Biochemist: The target is a TNT domain-containing protein from Actinomadura, possibly just one domain of it, and the binder is a 78-residue minibinder.

Target sequence: MEPAGARPAPAPGPGTRVEEEWAVTLRSRLDDLGVDPGEYRIRGDADGAWCLRYDGGRWAVYRTDGGERQGAAAFDDPAQAAAYLLGSLLMAPRRAGPIDPLDGEPPLTLLRDRHRTRLAAGTEVDRYGPPSGNMTYAARTPFARRSLPPDWERRPYHVYRLRRPLEALTGTAVPWFDQPGGGTAYLFARPVSALLADGALIEIT

Starting design: NPRLVVELFFYLLYGEEASEKFYKGLETDEDRELFAAVRDGDVDSKLDFIKEHSGFDEERAREVLRVFLEERDRLRRR

The two are predicted to dock like this:
């Protein structure tokens, strides 16, 4: 877990220019709207972000996903490019939004030390219960460390493997149901069934 | 199609010339009817358009439209 407020201040690198007024204005508007600076790059390029660059004599706006540009448009006027970027970010799914337990899942108070994490492809998680829920644990966590209702141990049990990186809300189960807890939970934004359907997870057991 | 909502934003900022792409992308009678309702309509018809093409709920669609109109107003204050 990274402490809040521990981020190093950005340092200008060699050849860094003072930003133009349109870019300063755009960053200020995006900050006011709560858009995570990691979701976009102005005069830069990053996979998974919306990017605005001067490219081939025009201002290009696009999102790169797995090396392919999506939503690409180009403008002579950087103010129009900035508006296009702003609109595109407003229409993007809220990636930094809260992740909440779905109906039937344990409440967030089950988990202490909650924070967002990005699980790597190949990570294995598991679950007792139908794939309609969104709470999983690190694979093969002993049941007593999960602090789930005891009768849930009789539910169908499956292990899933991530096929691509996924965001999750992680935390440590507190003691509950006379169980010690201490297991690591991973809560996804969508149910396991949706993640299976789009190929983000595969079932291995 | 959330790209259509971005084209609405451009229409609000820059007028009909910028929205030519929006109109050309609506080549069915149903789509042209929708464009006319958005173009000539009130706040409610613009909200309905945003909700339909984004999947956003009412609160989020209102926030998005508010931001669009604020950007338009900012450009007009020159």
């Amino acid at each position: 877990m990274e402490p809040a407020g521990a981020r190093p201040a950005p340092a200008p690198g060699p050849g860094t220019r003072v930003e133009e007024e349109w870019a300063v204005t755009l960053r200020s508007r995006l900050d006011d709207l709560g858009v995570d600076p990691g979701e976009y790059r102005i005069r830069g390029d990053a996979d998974g972000a919306w990017c605005l660059r001067y490219d081939g004599g025009r201002w290009a706006v696009y999102r790169t996903d797995g090396g392919e540009r999506q939503g690409a448009a180009a403008f002579d006027d950087p103010a129009q490019a900035a508006a296009y970027l702003l609109g595109s970010l407003l229409m993007a799914p809220r990636r930094a939004g809260p992740i909440d337990p779905l109906d039937g899942e344990p409440p967030l108070t089950l988990l202490r030390d909650r924070h967002r994490t990005r699980l790597a492809a190949g990570t294995e998680v598991d679950r007792y219960g139908p794939p309609s829920g969104n709470m999983t644990y690190a694979a093969r966590t002993p049941f007593a460390r999960r602090s789930l209702p005891p009768d849930w141990e009789r539910r169908p049990y499956h292990v899933y493997r991530l096929r691509r990186p996924l965001e999750a809300l992680t935390g440590t189960a507190v003691p509950w149901f006379d169980q010690p807890g201490g297991g690591t939970a991973y809560l996804f934004a969508r149910p396991v069934s949706a993640l299976l359907a789009d190929g983000a997870l595969i079932e291995i057991t | 199609n959330p790209r259509l909502v971005v084209e609405l934003f451009f229409y609000l900022l820059y007028g009909e010339e910028a929205s030519e792409k929006f109109y050309k992308g609506l080549e069915t009678d149903e789509d042209r009817e929708l464009f006319a309702a958005v173009r000539d309509g009130d706040v409610d018809s613009k909200l309905d358009f945003i909700k339909e093409h984004s999947g956003f709920d009412e609160e989020r669609a209102r926030e998005v439209l508010r931001v669009f109109l604020e950007e338009r107003d900012r450009l007009r204050r020159r």

How does it sit?

Structural biologist: The structures and binding outcomes are all predictions, with no measured affinities behind them. The binder's helix 1 lies along a target helix running from A79 to M91. Binder V6, F9, F10 and Y14 cover much of that surface, R3 hydrogen-bonds to target Y84 and S88, and P2, V5 and the loop residue F56 gather around target M91. From binder helix 5, V67 and F68 meet target L90, R60 hydrogen-bonds to its backbone, and E70 and E71 form salt bridges with target R29.

Biochemist: What does Y23F+V67I do to this baseline?

Structural biologist: The modelled interaction gets stronger, and this design becomes the baseline. Binder Y23, in a loop, has no steady contact, whereas F23, lacking the hydroxyl, rests against target Y84. I67 keeps valine's partners, target L33 and L90, with an extra carbon to offer that hydrophobic patch. Either substitution could be responsible.

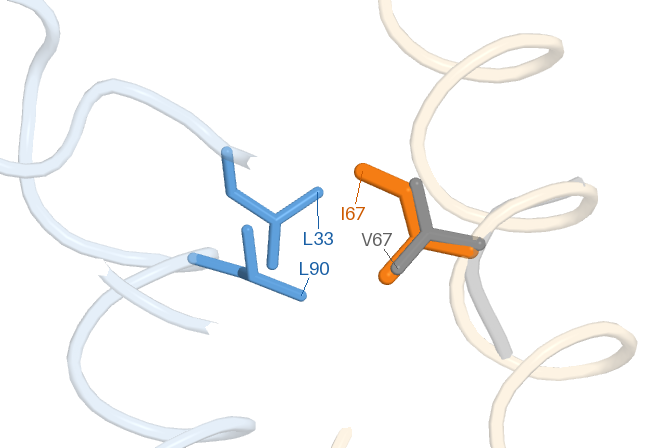
V67I beside target L33 and L90, with the old side chain gray, the new one orange and target residues blue. Each close-up shows one of several predicted models, with close polar atoms joined by dashes; the description keeps to bonds found in a majority of the models.

Biochemist: How about Y14R+R60L?

Structural biologist: The modelled interaction is far weaker, and the binder has no reliable placement. In the baseline, binder Y14 lies against target Q80, while R60 hydrogen-bonds to the backbone of target L90, which a leucine side chain cannot do. Losing either might matter, but there are no trustworthy new contacts to interpret.

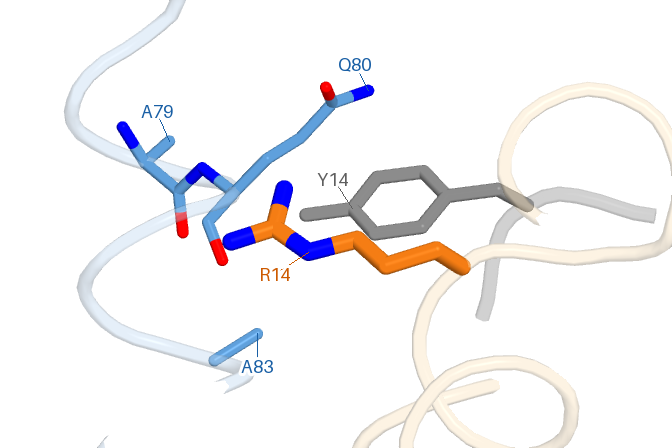
Y14R overlaid on the earlier pose, with target A79, Q80 and A83.

Biochemist: And F9L, in helix 1?

Structural biologist: It weakens the modelled interaction greatly. The binder's F9 ring covers target A83 and G87, whose tiny side chains leave room for something broad. Leucine only grazes target M91, which binder P2 also lets go of. I infer that leucine is too small to cover that shallow surface.

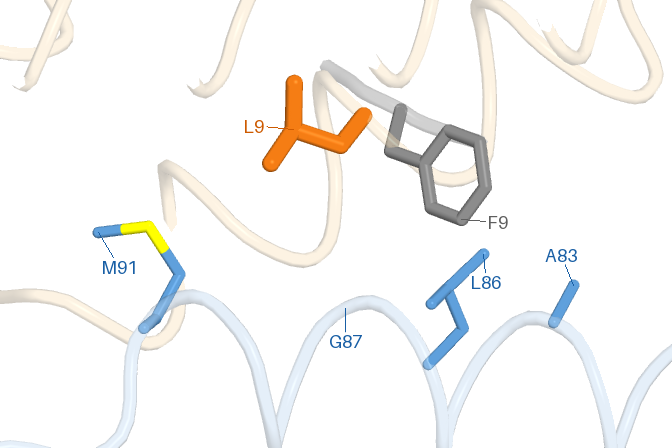
F9L with target A83, L86, G87 and M91.

Biochemist: What happens with V6F+F9P?

Structural biologist: The result is a much weaker modelled interaction. The pose shifts: binder position 6 leaves target Y84 and G87 for W50, and P9 meets G87 and M91. Some new contacts form, but binder F10 loses target Q80 and A83. Proline may distort helix 1, and phenylalanine may crowd valine's place; this design cannot separate the two.

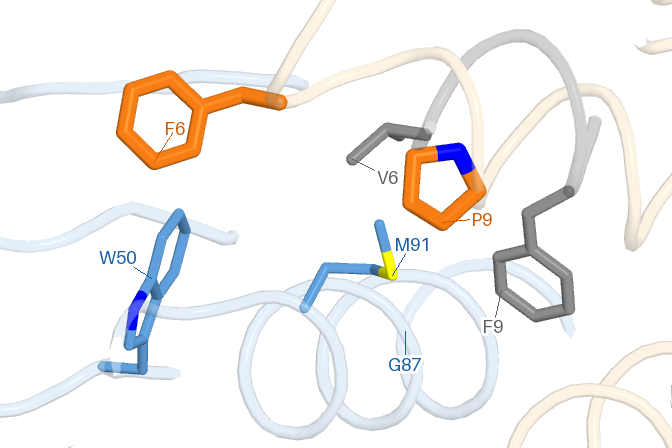
V6F+F9P with target W50, G87 and M91, the old binder overlaid on the new pose.

Biochemist: What about F22M, in helix 2?

Structural biologist: That strengthens the modelled interaction, so M22 joins the baseline. Binder F22 touches target F75 and Q80, while methionine keeps only F75. Elsewhere, binder V6 gains target M91, and F10 loses A83 and Y84. A nonaromatic side chain may let the helices settle better, though the contacts alone don't explain the gain.

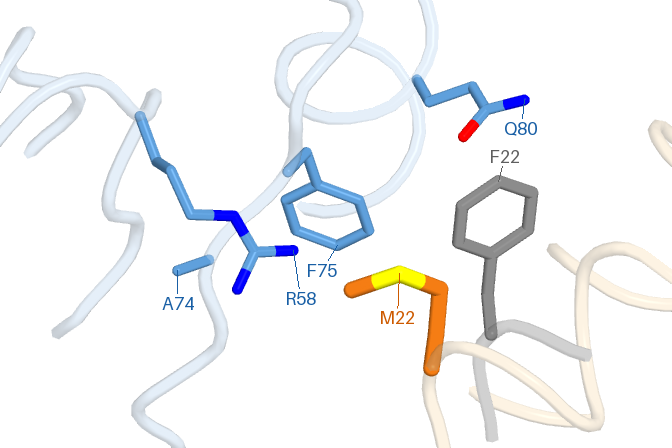
F22M with target R58, A74, F75 and Q80.

Biochemist: And M22L at the same position?

Structural biologist: The modelled interaction is essentially unchanged, and the baseline keeps methionine. Leucine also sits against target F75, suggesting that a medium-sized hydrophobic side chain suffices and the sulfur is not special.

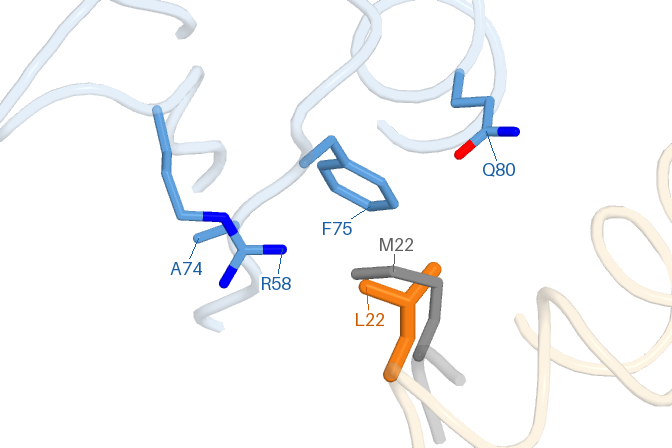
M22L with target R58, A74, F75 and Q80.

Biochemist: How does F10M fare?

Structural biologist: It leaves the modelled interaction about level, so F10 stays. Methionine keeps target Q80 and trades F75 for A83 and Y84, while binder F23 loses Y84. Those exchanges may cancel out, and a ring does not seem essential here.

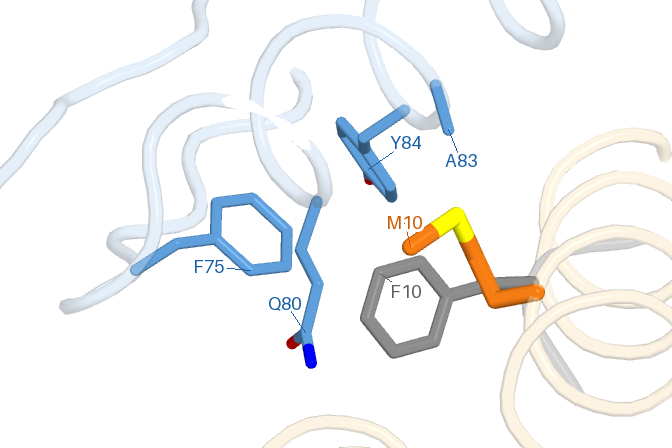
F10M with target F75, Q80, A83 and Y84, the old binder overlaid on the new pose.

Biochemist: What comes of F56L+V64T?

Structural biologist: A weaker modelled interaction. Binder F56 nestles against target M91, which leucine hardly reaches. In helix 5, V64 brushes target L90 and M91, and the more polar threonine brushes only M91. Binder R60 also loses its hydrogen bond to L90. Thinner hydrophobic cover is a plausible cause, but I can't assign it to one substitution.

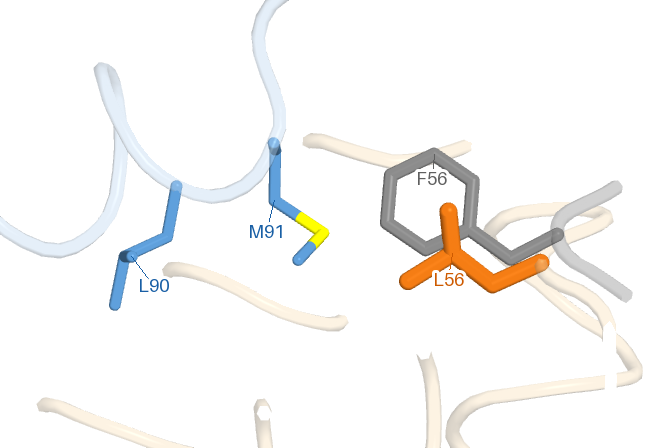
F56L with target L90 and M91.

Biochemist: What about E71W, in helix 5?

Structural biologist: The modelled interaction weakens sharply. Tryptophan still touches target R29 and L86, as glutamate does, but it cannot form the salt bridge with R29. That points to the negative charge as the valuable feature, although the ring's bulk could also hurt.

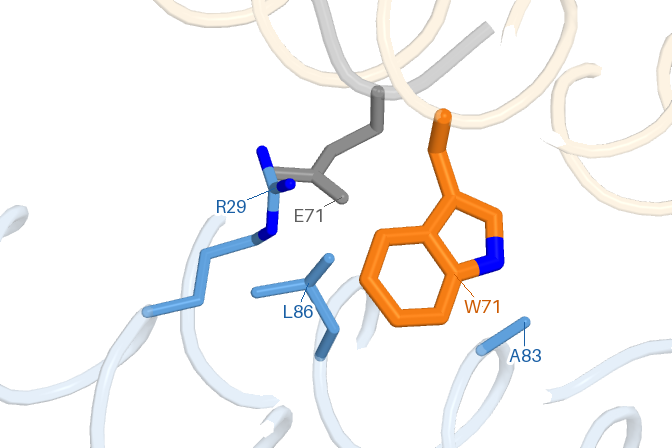
E71W with target R29, A83 and L86.

Biochemist: And V5L, back in helix 1?

Structural biologist: The modelled interaction becomes far weaker. Both side chains contact target M91, and binder F10 even regains target Y84, so the contacts don't account for it. Perhaps the longer leucine fits poorly where several binder residues surround M91.

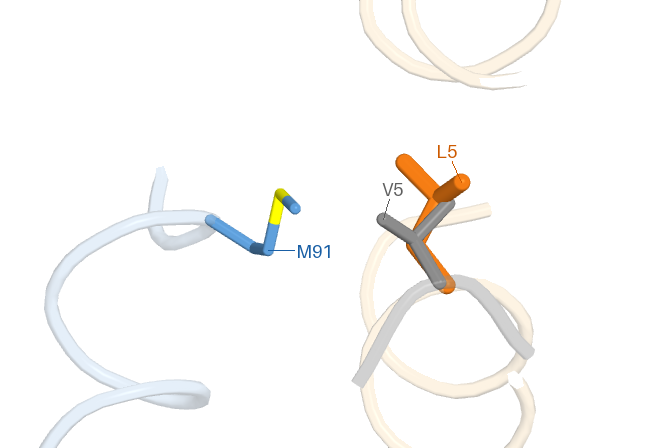
V5L with target M91.

Biochemist: What does K24A do?

Structural biologist: It makes the modelled interaction weaker. Neither lysine nor alanine at this binder loop position holds a steady contact with the target, so any effect on loop shape or charge is conjecture.

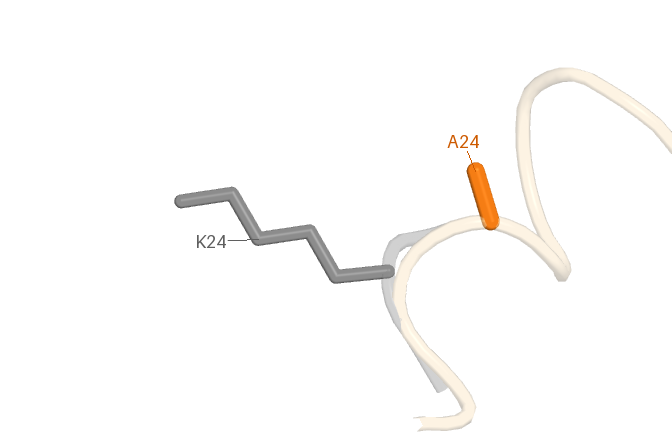
K24A, with the old binder overlaid on the new pose and no target residue near enough to draw.

Biochemist: How about R3Q+F23G?

Structural biologist: Here the modelled interaction gets stronger, and both substitutions enter the baseline. Binder Q3 preserves arginine's hydrogen bonds to target Y84 and S88, and also lies against W50 and G71. G23 gives up the ring's contact with Y84, but binder M22 now reaches that tyrosine. Binder V6 gains target S88, and K24 hydrogen-bonds to the backbone of target A72. Glycine may free the loop to move closer, though neither substitution is isolated.

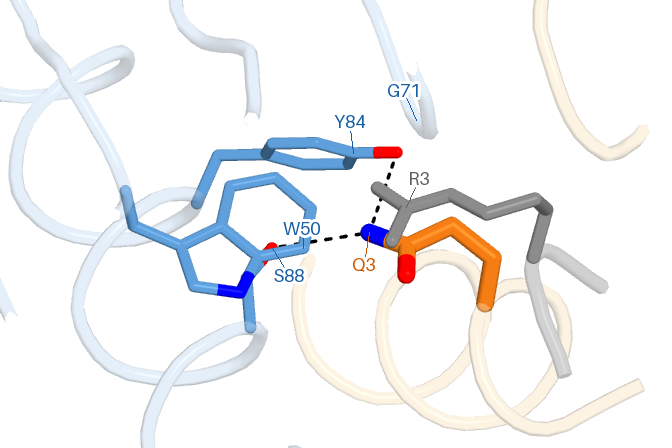
R3Q with target W50, G71, Y84 and S88.

Biochemist: What happens with V64I+F68M?

Structural biologist: There is little change in the modelled interaction, and the baseline stands. Binder position 64 goes from skimming target M91 to resting on L90, while position 68 loses its hold on L90. One hydrophobic contact may simply replace the other.

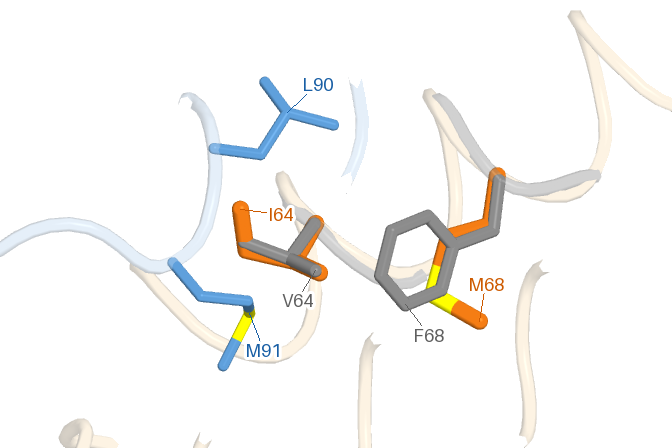
V64I+F68M with target L90 and M91.

Biochemist: And A18E+R78L?

Structural biologist: The modelled interaction gets weaker. Binder A18, in helix 2, only grazes target Q80, whereas glutamate hydrogen-bonds to it. Position 78, at the binder's end, has no steady contact either way. The contacts leave the loss unexplained, though a new hydrogen bond need not repay the cost of stripping water from a charged group.

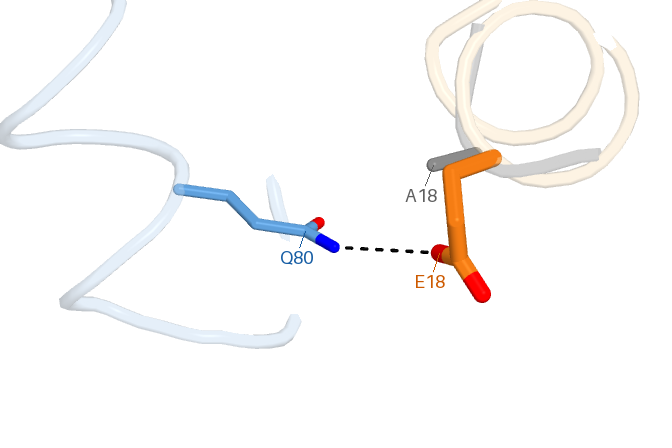
A18E with target Q80.

Biochemist: What about V6I+E70L?

Structural biologist: That pair gives a far weaker modelled interaction. Binder I6 keeps valine's contacts with target Y84, G87, S88 and M91, but L70 loses the salt bridge to target R29. Binder Q3 also loses target W50 and its hydrogen bond to S88. The missing charge, a nudge to helix 1 from isoleucine, or both could be the cause.

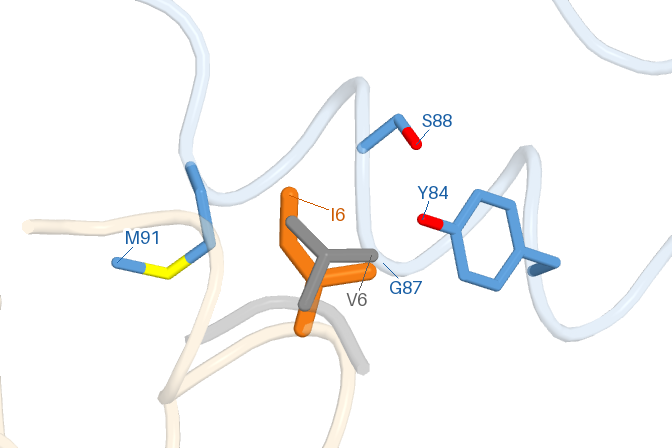
V6I with target Y84, G87, S88 and M91.

Biochemist: How does A18G+K21Q fare?

Structural biologist: The modelled interaction weakens a great deal. Binder G18 loses alanine's light touch on target Q80, and position 21 goes from brushing target R58 and D76 to brushing R58 and Q80. Binder F10 and Y14 gain target A83, while Q3 loses W50. These modest changes hardly explain so large a drop. Glycine might destabilize helix 2, or lysine's charge near D76 might be missed.

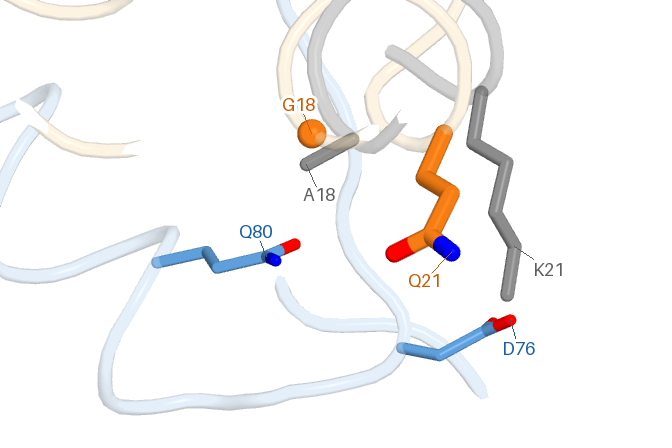
A18G+K21Q with target D76 and Q80.

Biochemist: So which design is best overall?

Structural biologist: The one carrying R3Q+F22M+Y23G+V67I relative to the start. Its modelled interaction is far stronger than the starting design's, and its interface is predicted with confidence.

Final design: NPQLVVELFFYLLYGEEASEKMGKGLETDEDRELFAAVRDGDVDSKLDFIKEHSGFDEERAREVLRIFLEERDRLRRR

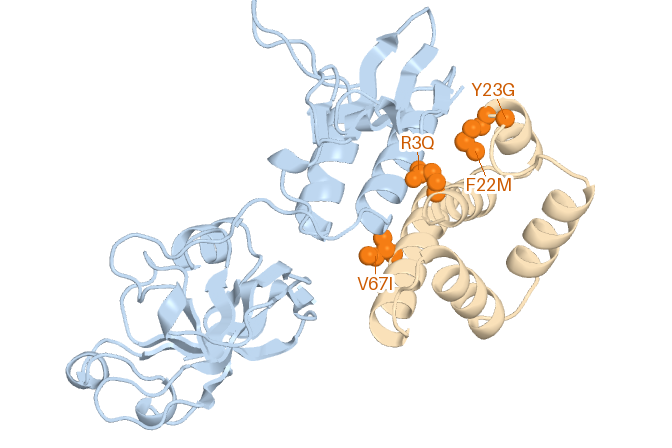
The whole final complex, with the target pale blue, the binder pale orange and side chains that differ from the start as orange spheres.

Biochemist: What does this target want from a binder?

Structural biologist: The predictions favor closely fitted hydrophobic cover along the target helix from Q80 to M91. That means a broad ring at binder position 9, over target G87, with compact valines at 5 and 6. Position 10 accepts phenylalanine or methionine, and position 22 suits methionine or leucine against target F75. Around target L33, L90 and M91, the best design uses binder F56, I67 and F68, though I64 with M68 does about as well.

At the edges, they favor acidic binder residues facing target R29, most clearly E71 and probably E70. The best design also has hydrogen bonds from binder Q3 to target Y84 and S88, and from K24 and R60 to the target backbone. It keeps Y14 beside target Q80 and has glycine at 23. The evidence for many of these comes from paired substitutions, so their separate value is uncertain.

The predictions argue against shrinking F9, lengthening V5, trimming K24 to alanine or trading an R29 salt bridge for hydrophobic bulk. Proline in helix 1 and glycine in helix 2 are also suspect, though each appears only alongside another substitution.